# What Does This Target Want from a Nanobody?

What does a binder meet when it settles on this protein? It covers a surface built from helices and strands, where greasy and aromatic side chains lie among charged and polar ones. The target is a DUF1902 domain-containing protein from Eremococcus coleocola, and the binder is a nanobody, gripping through its three variable loops, CDR1, CDR2 and CDR3. No one has measured binding for anything shown here: the structures and the outcomes alike are computed predictions.

Target sequence: MYYYFEKNKGKWHVKLDGKDKDLLDSFLQVEGASFADLIMDAIQEVKTSRQKSEFSGNTFSLNLDSNQALISDELGEQEIKLTSQDFISIFLFWSRLSRR

Starting nanobody: QVQLVESGGGLVQAGGSLTLSCVASGRSPIIIEEGWFRQAPGKEREFVAAIIWEDGFTNYADSVKGRFTISRDDAKNTVYLQMNSLKPEETAVYYCAAEYAVYSEDKVSFKMYWGQGTQVTVSS

Residues are numbered sequentially along each chain as shown. In the starting model, the binder's F57 sits against V46, K47 and I88 on the target's helices, and its F110 meets Y3 and F5 on a strand and F93 on a helix. Between them, the backbones of D106 and V108 pair with those of the target's K7 and F5. Which of these arrangements can be improved?

## I30E with N59V

What if CDR1 trades a greasy side chain for an acidic one, I30E, while CDR2 takes the swap N59V? The pair is predicted to boost binding, and both swaps enter the working design. I30 only grazes the target's R96, whereas E30 forms a salt bridge with it. V59 also sits more firmly against Q85 than N59 does. Opposite charges meeting at R96 probably help, but this round cannot divide the credit.

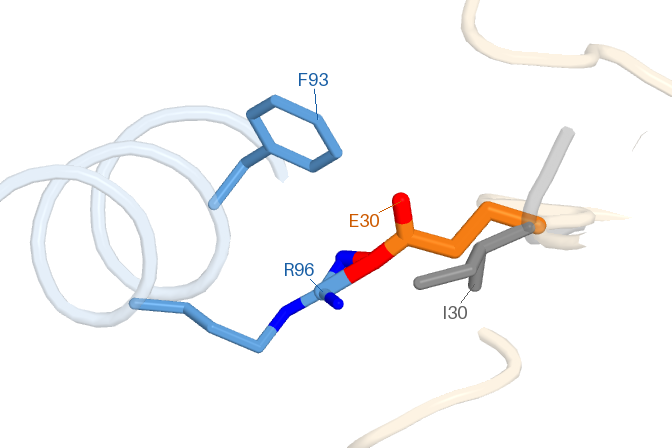
Close-up of I30E, with the old side chain gray, the new one orange and the target's F93 and R96 blue. In every panel, a dashed line is a polar contact in that particular model; the text goes by what most predictions agree on, which may be fewer bonds.

## F57Y with F110W

Can two aromatic residues give way to two others, F57Y in CDR2 and F110W in CDR3? Predicted affinity falls sharply, and the working design stays as it is. F57 lies among V46, K47, S66, S84 and I88, while F110 touches Y3, Y4, F5 and F93. With both swaps in place, the model no longer settles on a reliable arrangement, so there are no new contacts to interpret. Perhaps the added bulk and polarity fit poorly, but which swap matters more stays open.

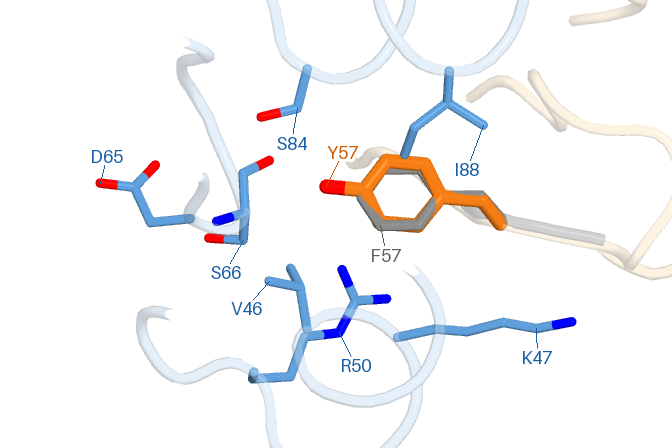
Close-up of F57Y, the variant laid onto the earlier design's pose, with the target's V46, K47, R50, D65, S66, S84 and I88.

## I52W with F57Y

Does tyrosine at 57 fare differently beside a larger CDR2 neighbor, in the pair I52W and F57Y? This combination comes out behind in the prediction and is set aside. W52 touches I88, S89 and L92 but gives up I52's contact with Q85. Y57 keeps only K47 from the set that F57 holds. The binder's E54 gains a salt bridge with R96, yet that doesn't make up the difference. The likely cost is the lost greasy contact around 57, though W52 may share the blame.

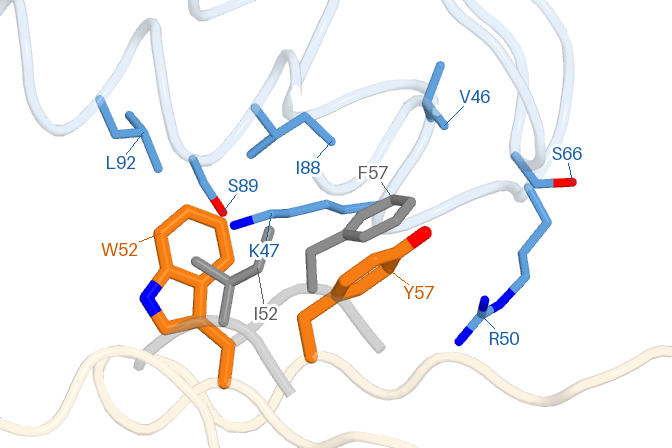
Close-up of F57Y and I52W, with the target's V46, K47, R50, S66, I88, S89 and L92.

## F57D with Y103M

The target's K47 is positively charged, so might an acid suit position 57? This round tries F57D along with Y103M in CDR3. The modelled interaction gets weaker, and the working design is unchanged. D57 does form a salt bridge with K47, but it gives up V46, S66, S84 and I88. At 103, light contact with F93, R96 and L97 shrinks to L97 alone. One charge pair probably can't replace a greasy ring's many contacts, although the two swaps aren't separated.

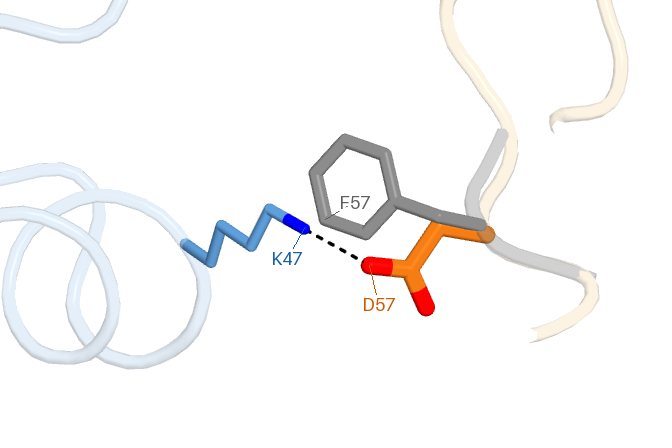
Close-up of F57D, the old binder laid onto the new pose, with the target's K47.

## I32F

Would a larger, aromatic side chain in CDR1 make more of the target's F93? I32F, on its own, is predicted to diminish binding, so I32 stays. F32 keeps F93 and adds S89, but the whole binder shifts. E30 loses its salt bridge with R96, and E33 and I52 both come away from Q85. The extra size probably forces that shift, costing more nearby than it gains.

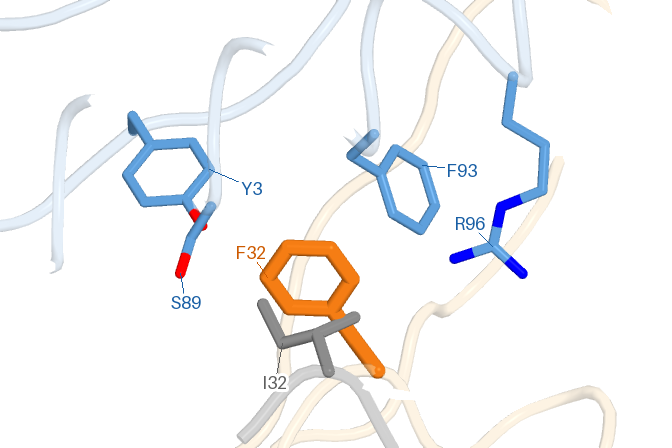
Close-up of I32F, with the target's Y3, S89, F93 and R96.

## F110L

Does position 110 need a ring, or just something greasy? With F110L as the only swap, predicted affinity falls, and F110 is kept. The phenylalanine touches Y3, Y4, F5 and F93, while leucine holds on to Y3 alone. New contacts appear elsewhere, including a salt bridge from the binder's E54 to R96, without rescuing the result. Leucine is greasy but smaller and not aromatic, which plausibly explains the loss among these aromatic neighbors.

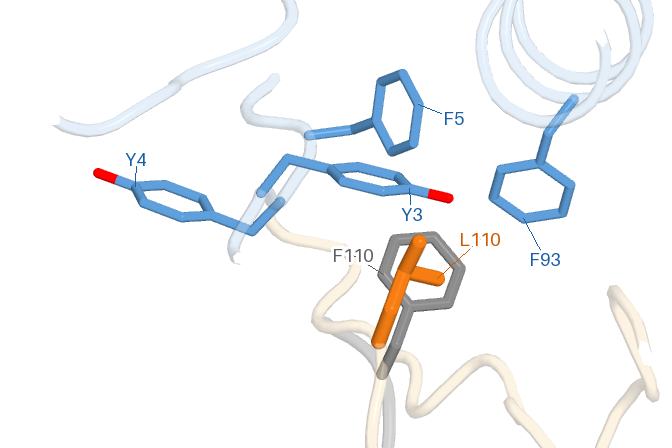
Close-up of F110L, with the target's Y3, Y4, F5 and F93.

## D106Q with K107I

How much do two charged side chains matter in CDR3? D106Q and K107I remove both, and the prediction barely moves, so neither swap is adopted. Q106 still lies against the target's K7 and keeps the backbone-to-backbone hydrogen bond there. I107 has only light contact with Y4, F5 and W12, where K107 rests more firmly on Y4. The surviving backbone bond may be why so little changes.

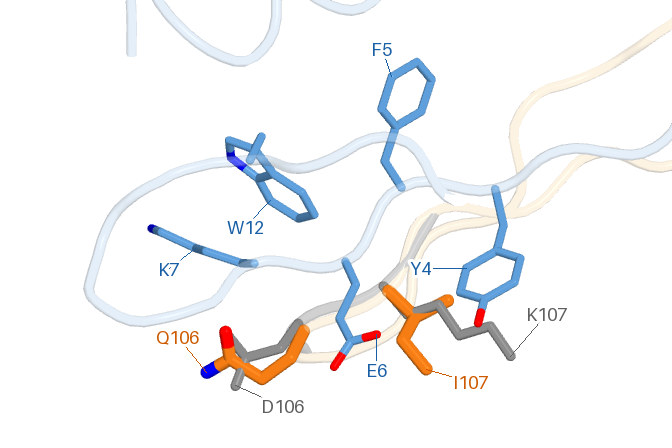
Close-up of D106Q and K107I, with the target's Y4, F5, E6, K7 and W12.

## V59N with E99K

What if position 59 returns to its original asparagine, V59N, while CDR3 reverses a charge with E99K? The pair comes out ahead in the prediction and joins the working design. The contacts offer little explanation: N59 touches Q85 more lightly than V59 does, and K99 only skims M1 and Y3. The valine at 59 is evidently not essential, but the gain belongs to the pair.

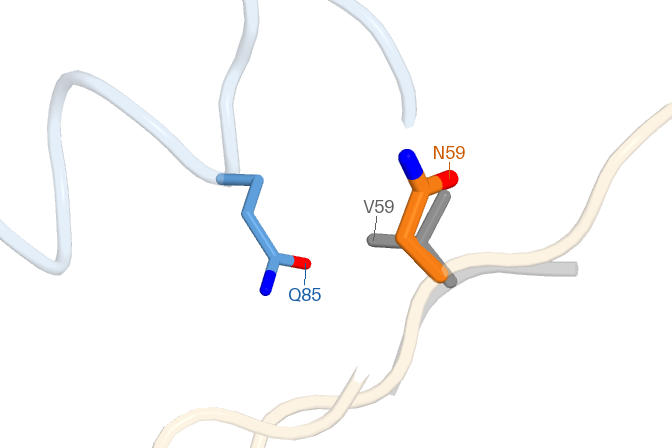
Close-up of V59N, with the target's Q85.

## K107M with F110L

Can leucine at 110 succeed beside a different neighbor, with K107M alongside F110L? The modelled interaction gets weaker again, and the working design stands. M107 keeps K107's contact with Y4, but L110 is once more left with Y3, missing F5 and F93. That matches the round with F110L alone, so the shorter, ringless side chain is a likely cause. Any share due to M107 is unknown.

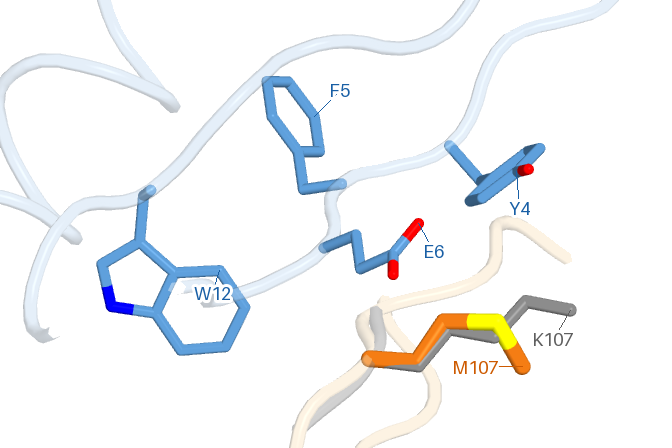
Close-up of K107M, with the target's Y4, F5, E6 and W12.

## D106S with F110W

If leucine offers too little at 110, does tryptophan offer more? Here F110W comes with D106S, and together they are predicted to diminish binding; neither is kept. W110 touches Y2 and Y3, and its side chain hydrogen-bonds to the backbone of Y3, but F110's contacts with F5 and F93 disappear. S106 keeps the backbone bond to K7 and loses the side-chain contact. The larger ring probably fits this spot less well, though S106 could contribute.

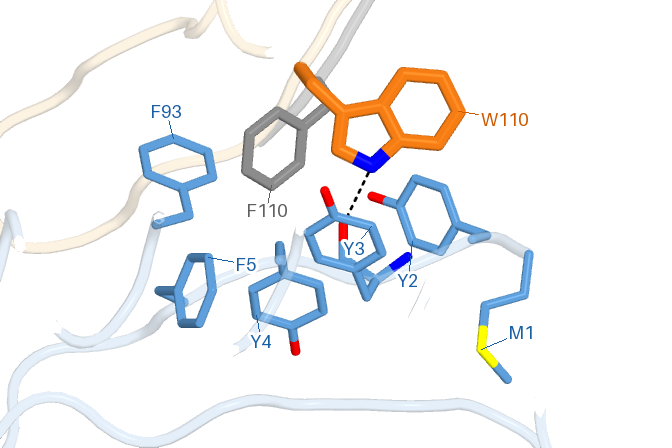
Close-up of F110W, with the target's M1, Y2, Y3, Y4, F5 and F93.

## K107R

What does a different positive charge do at 107? K107R leaves the predicted affinity about level, and K107 remains. R107 still rests on Y4 and adds a salt bridge with the target's E6. That bridge sounds valuable, but it brings no clear predicted gain, perhaps because a charge pair at a watery edge is worth little.

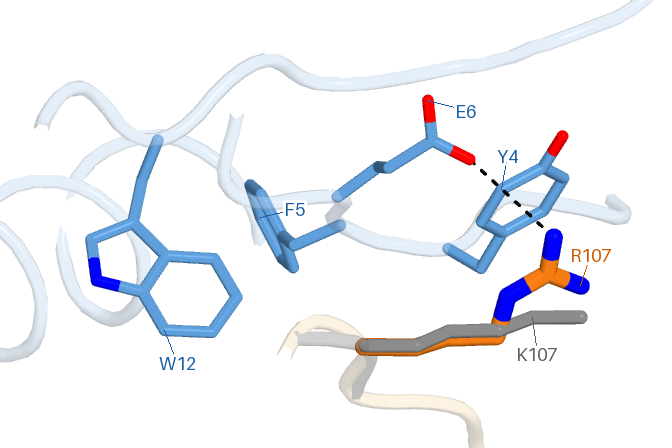
Close-up of K107R, with the target's Y4, F5, E6 and W12.

## D55N

The binder's D55, in CDR2, forms a salt bridge with the target's K47. What happens when D55N takes that charge away? Predicted affinity rises, and N55 enters the working design. The salt bridge goes, while the backbone hydrogen bond to K47 and the contact with L92 remain. Nearby, E54 now touches L92 and F57 regains S66. These small changes don't fully explain the gain, but this swap was made alone, so the credit is its own.

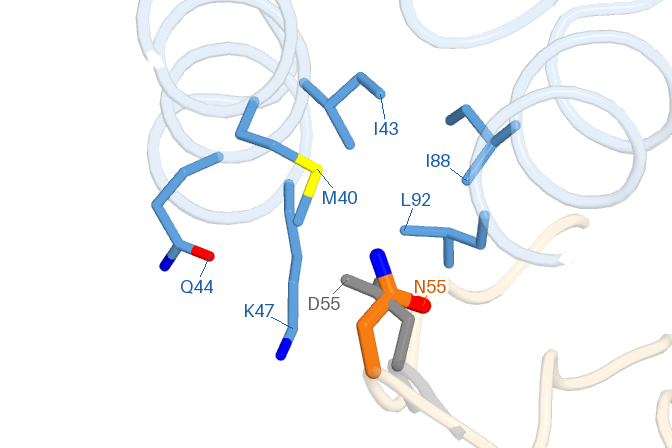
Close-up of D55N, with the target's M40, I43, Q44, K47, I88 and L92.

## D106E with K107R

Does a longer acid at 106 help when arginine sits beside it? D106E and K107R together make no real difference in the prediction, and the working design carries on without them. E106 keeps both the backbone bond and the side-chain contact with K7. R107 stays on Y4, this time without a salt bridge to E6. With the main contacts preserved, a level result is unsurprising.

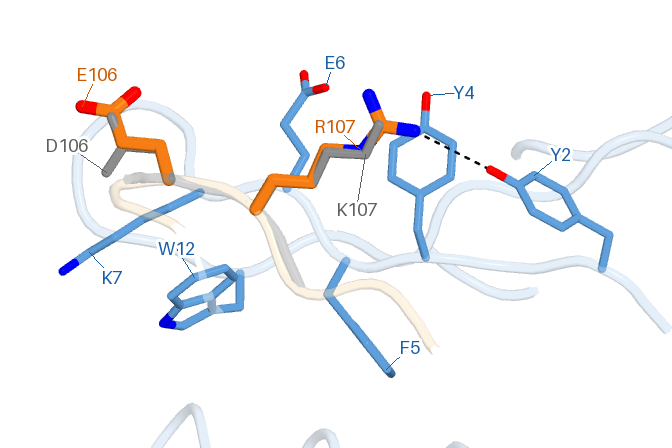
Close-up of D106E and K107R, with the target's Y2, Y4, F5, E6, K7 and W12.

## M112I

What of a residue near the end of CDR3, as in M112I? The prediction stays level, and M112 is retained. Neither side chain has a steady contact with the target, so exchanging one greasy residue for another here has little to act on directly.

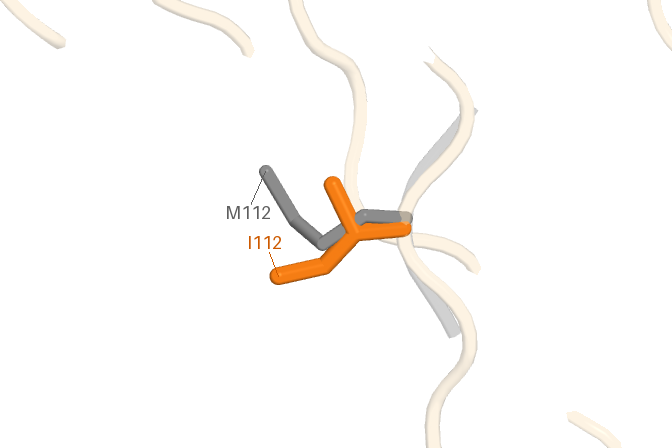
Close-up of M112I, where no target residue is close enough to be drawn.

## A50S with S109G

Can a new hydrogen bond improve the center of the interface? A50S in CDR2 arrives with S109G in CDR3, and the pair comes out behind; both are dropped. S50 does hydrogen-bond to the target's Q85, which A50 only skims. G109, like S109, lies lightly near Y4, while K107 moves from Y4 to E6. The contacts don't account for the loss. Glycine's extra flexibility may loosen the loop, but the pair leaves that untested.

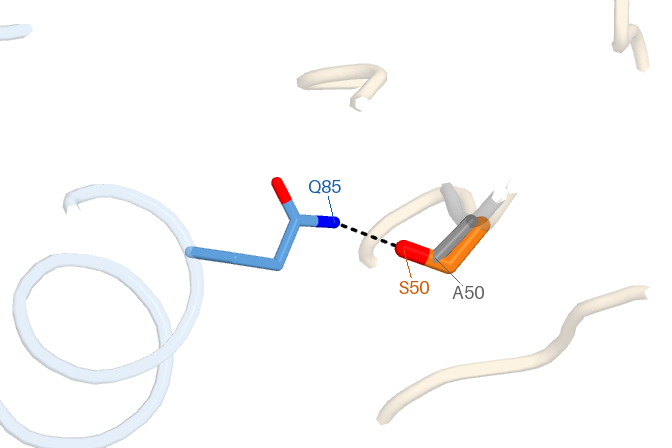
Close-up of A50S, with the target's Q85.

## V108W

How much size can position 108, in the middle of CDR3, accept? V108W holds roughly even in the prediction, and V108 stays. W108 keeps the backbone pairing with F5 and the contacts with W12, F93 and L97. Meanwhile, E54 loses its salt bridge with R96. The greasy surroundings seem to tolerate the larger ring without rewarding it.

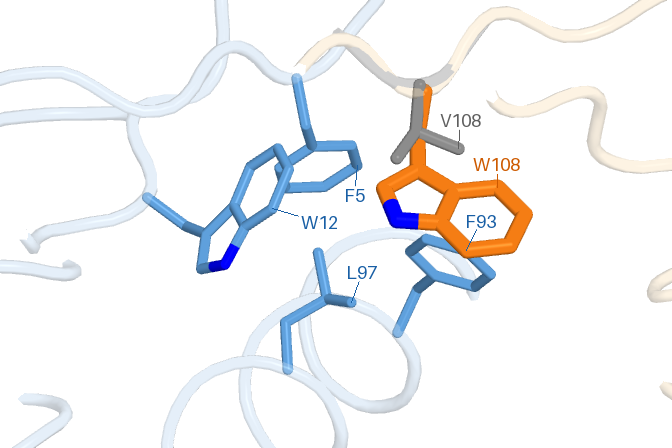
Close-up of V108W, with the target's F5, W12, F93 and L97.

## K107R, now beside N55

Does arginine at 107 behave differently now that the working design carries N55? K107R again changes the predicted affinity very little, and K107 stays. R107 rests on Y4 and forms the salt bridge with E6, just as it did before D55N. The same contact gives the same result, which suggests this charge pair adds little.

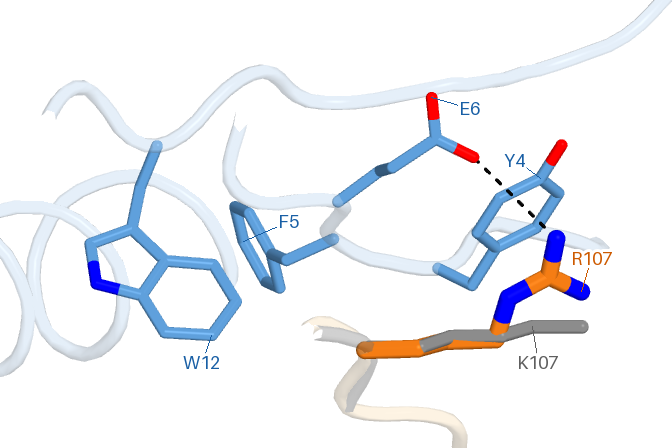
Close-up of K107R, with the target's Y4, F5, E6 and W12.

## F57W with V108L

Could position 57 take the largest ring of all? F57W is tried with V108L, and the modelled interaction becomes far weaker, so neither is adopted. Oddly, the listed contacts look richer: W57 keeps all of F57's partners and adds I43, while L108 keeps V108's and adds F5. One loss is the backbone hydrogen bond from the binder's T58 to R50. Tryptophan's bulk may strain the site, but the contacts don't prove it, and L108 isn't tested alone.

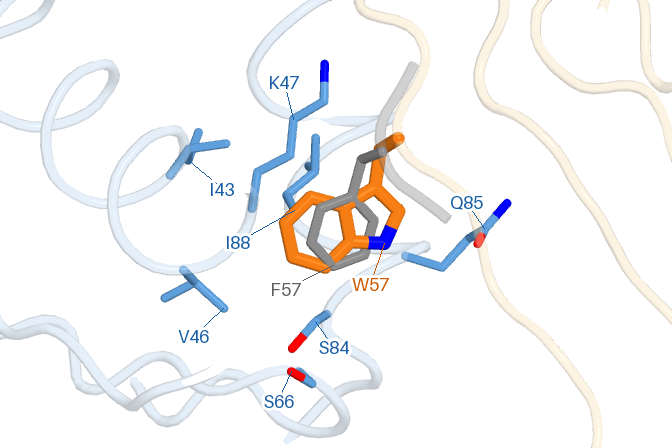
Close-up of F57W, with the target's I43, V46, K47, S66, S84, Q85 and I88.

## The design that remains

Where does this leave the working design? It is the starting nanobody with I30E, D55N and E99K, since position 59 is back to asparagine. Its predicted affinity is far above the starting design's, and its modelled interface is confident.

Final nanobody: QVQLVESGGGLVQAGGSLTLSCVASGRSPEIIEEGWFRQAPGKEREFVAAIIWENGFTNYADSVKGRFTISRDDAKNTVYLQMNSLKPEETAVYYCAAKYAVYSEDKVSFKMYWGQGTQVTVSS

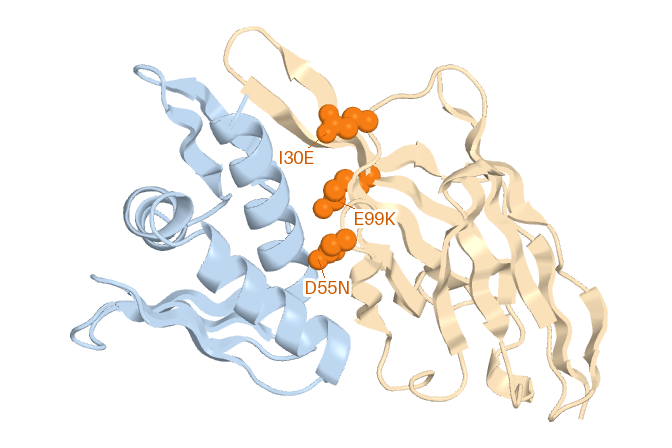
The whole final complex, with the target pale blue, the binder pale orange and the side chains that differ from the start as orange spheres.

## What this target wants from a binder

Which positions carry the interface? The predictions favor phenylalanine at 110, against Y3, F5 and F93. Leucine alone weakens the design, and tryptophan appears only in losing pairs. They also favor phenylalanine at 57, among V46, K47, S66, S84 and I88. Tyrosine, aspartate and tryptophan all lose there, though always with a partner swap. At 32, isoleucine suits F93 better than phenylalanine does.

Where does charge belong? An acid at 30 can reach R96, and it arrives in a winning pair whose other member is later reversed in another winning pair. That makes E30 promising, not proven. K99 is equally unproven by itself. At 55, neutral asparagine is favored over aspartate, even though a salt bridge is lost, so a charge pair is no guarantee of a gain.

Where is there freedom? Position 107 accepts arginine with little change, and 108 accepts tryptophan, while the backbone pairing with K7 and F5 persists through every swap tried at 106 and 108. Glutamine and glutamate at 106 appear in level pairs, but serine appears in a losing one.

What should be avoided? The predictions advise against shrinking the ring at 110, giving up the greasy contacts at 57, or enlarging 32 so that the binder shifts. They also counsel caution with A50S and S109G together. Above all, an added contact is not the same as a better predicted binder: fit across the whole surface matters more than any single new bond.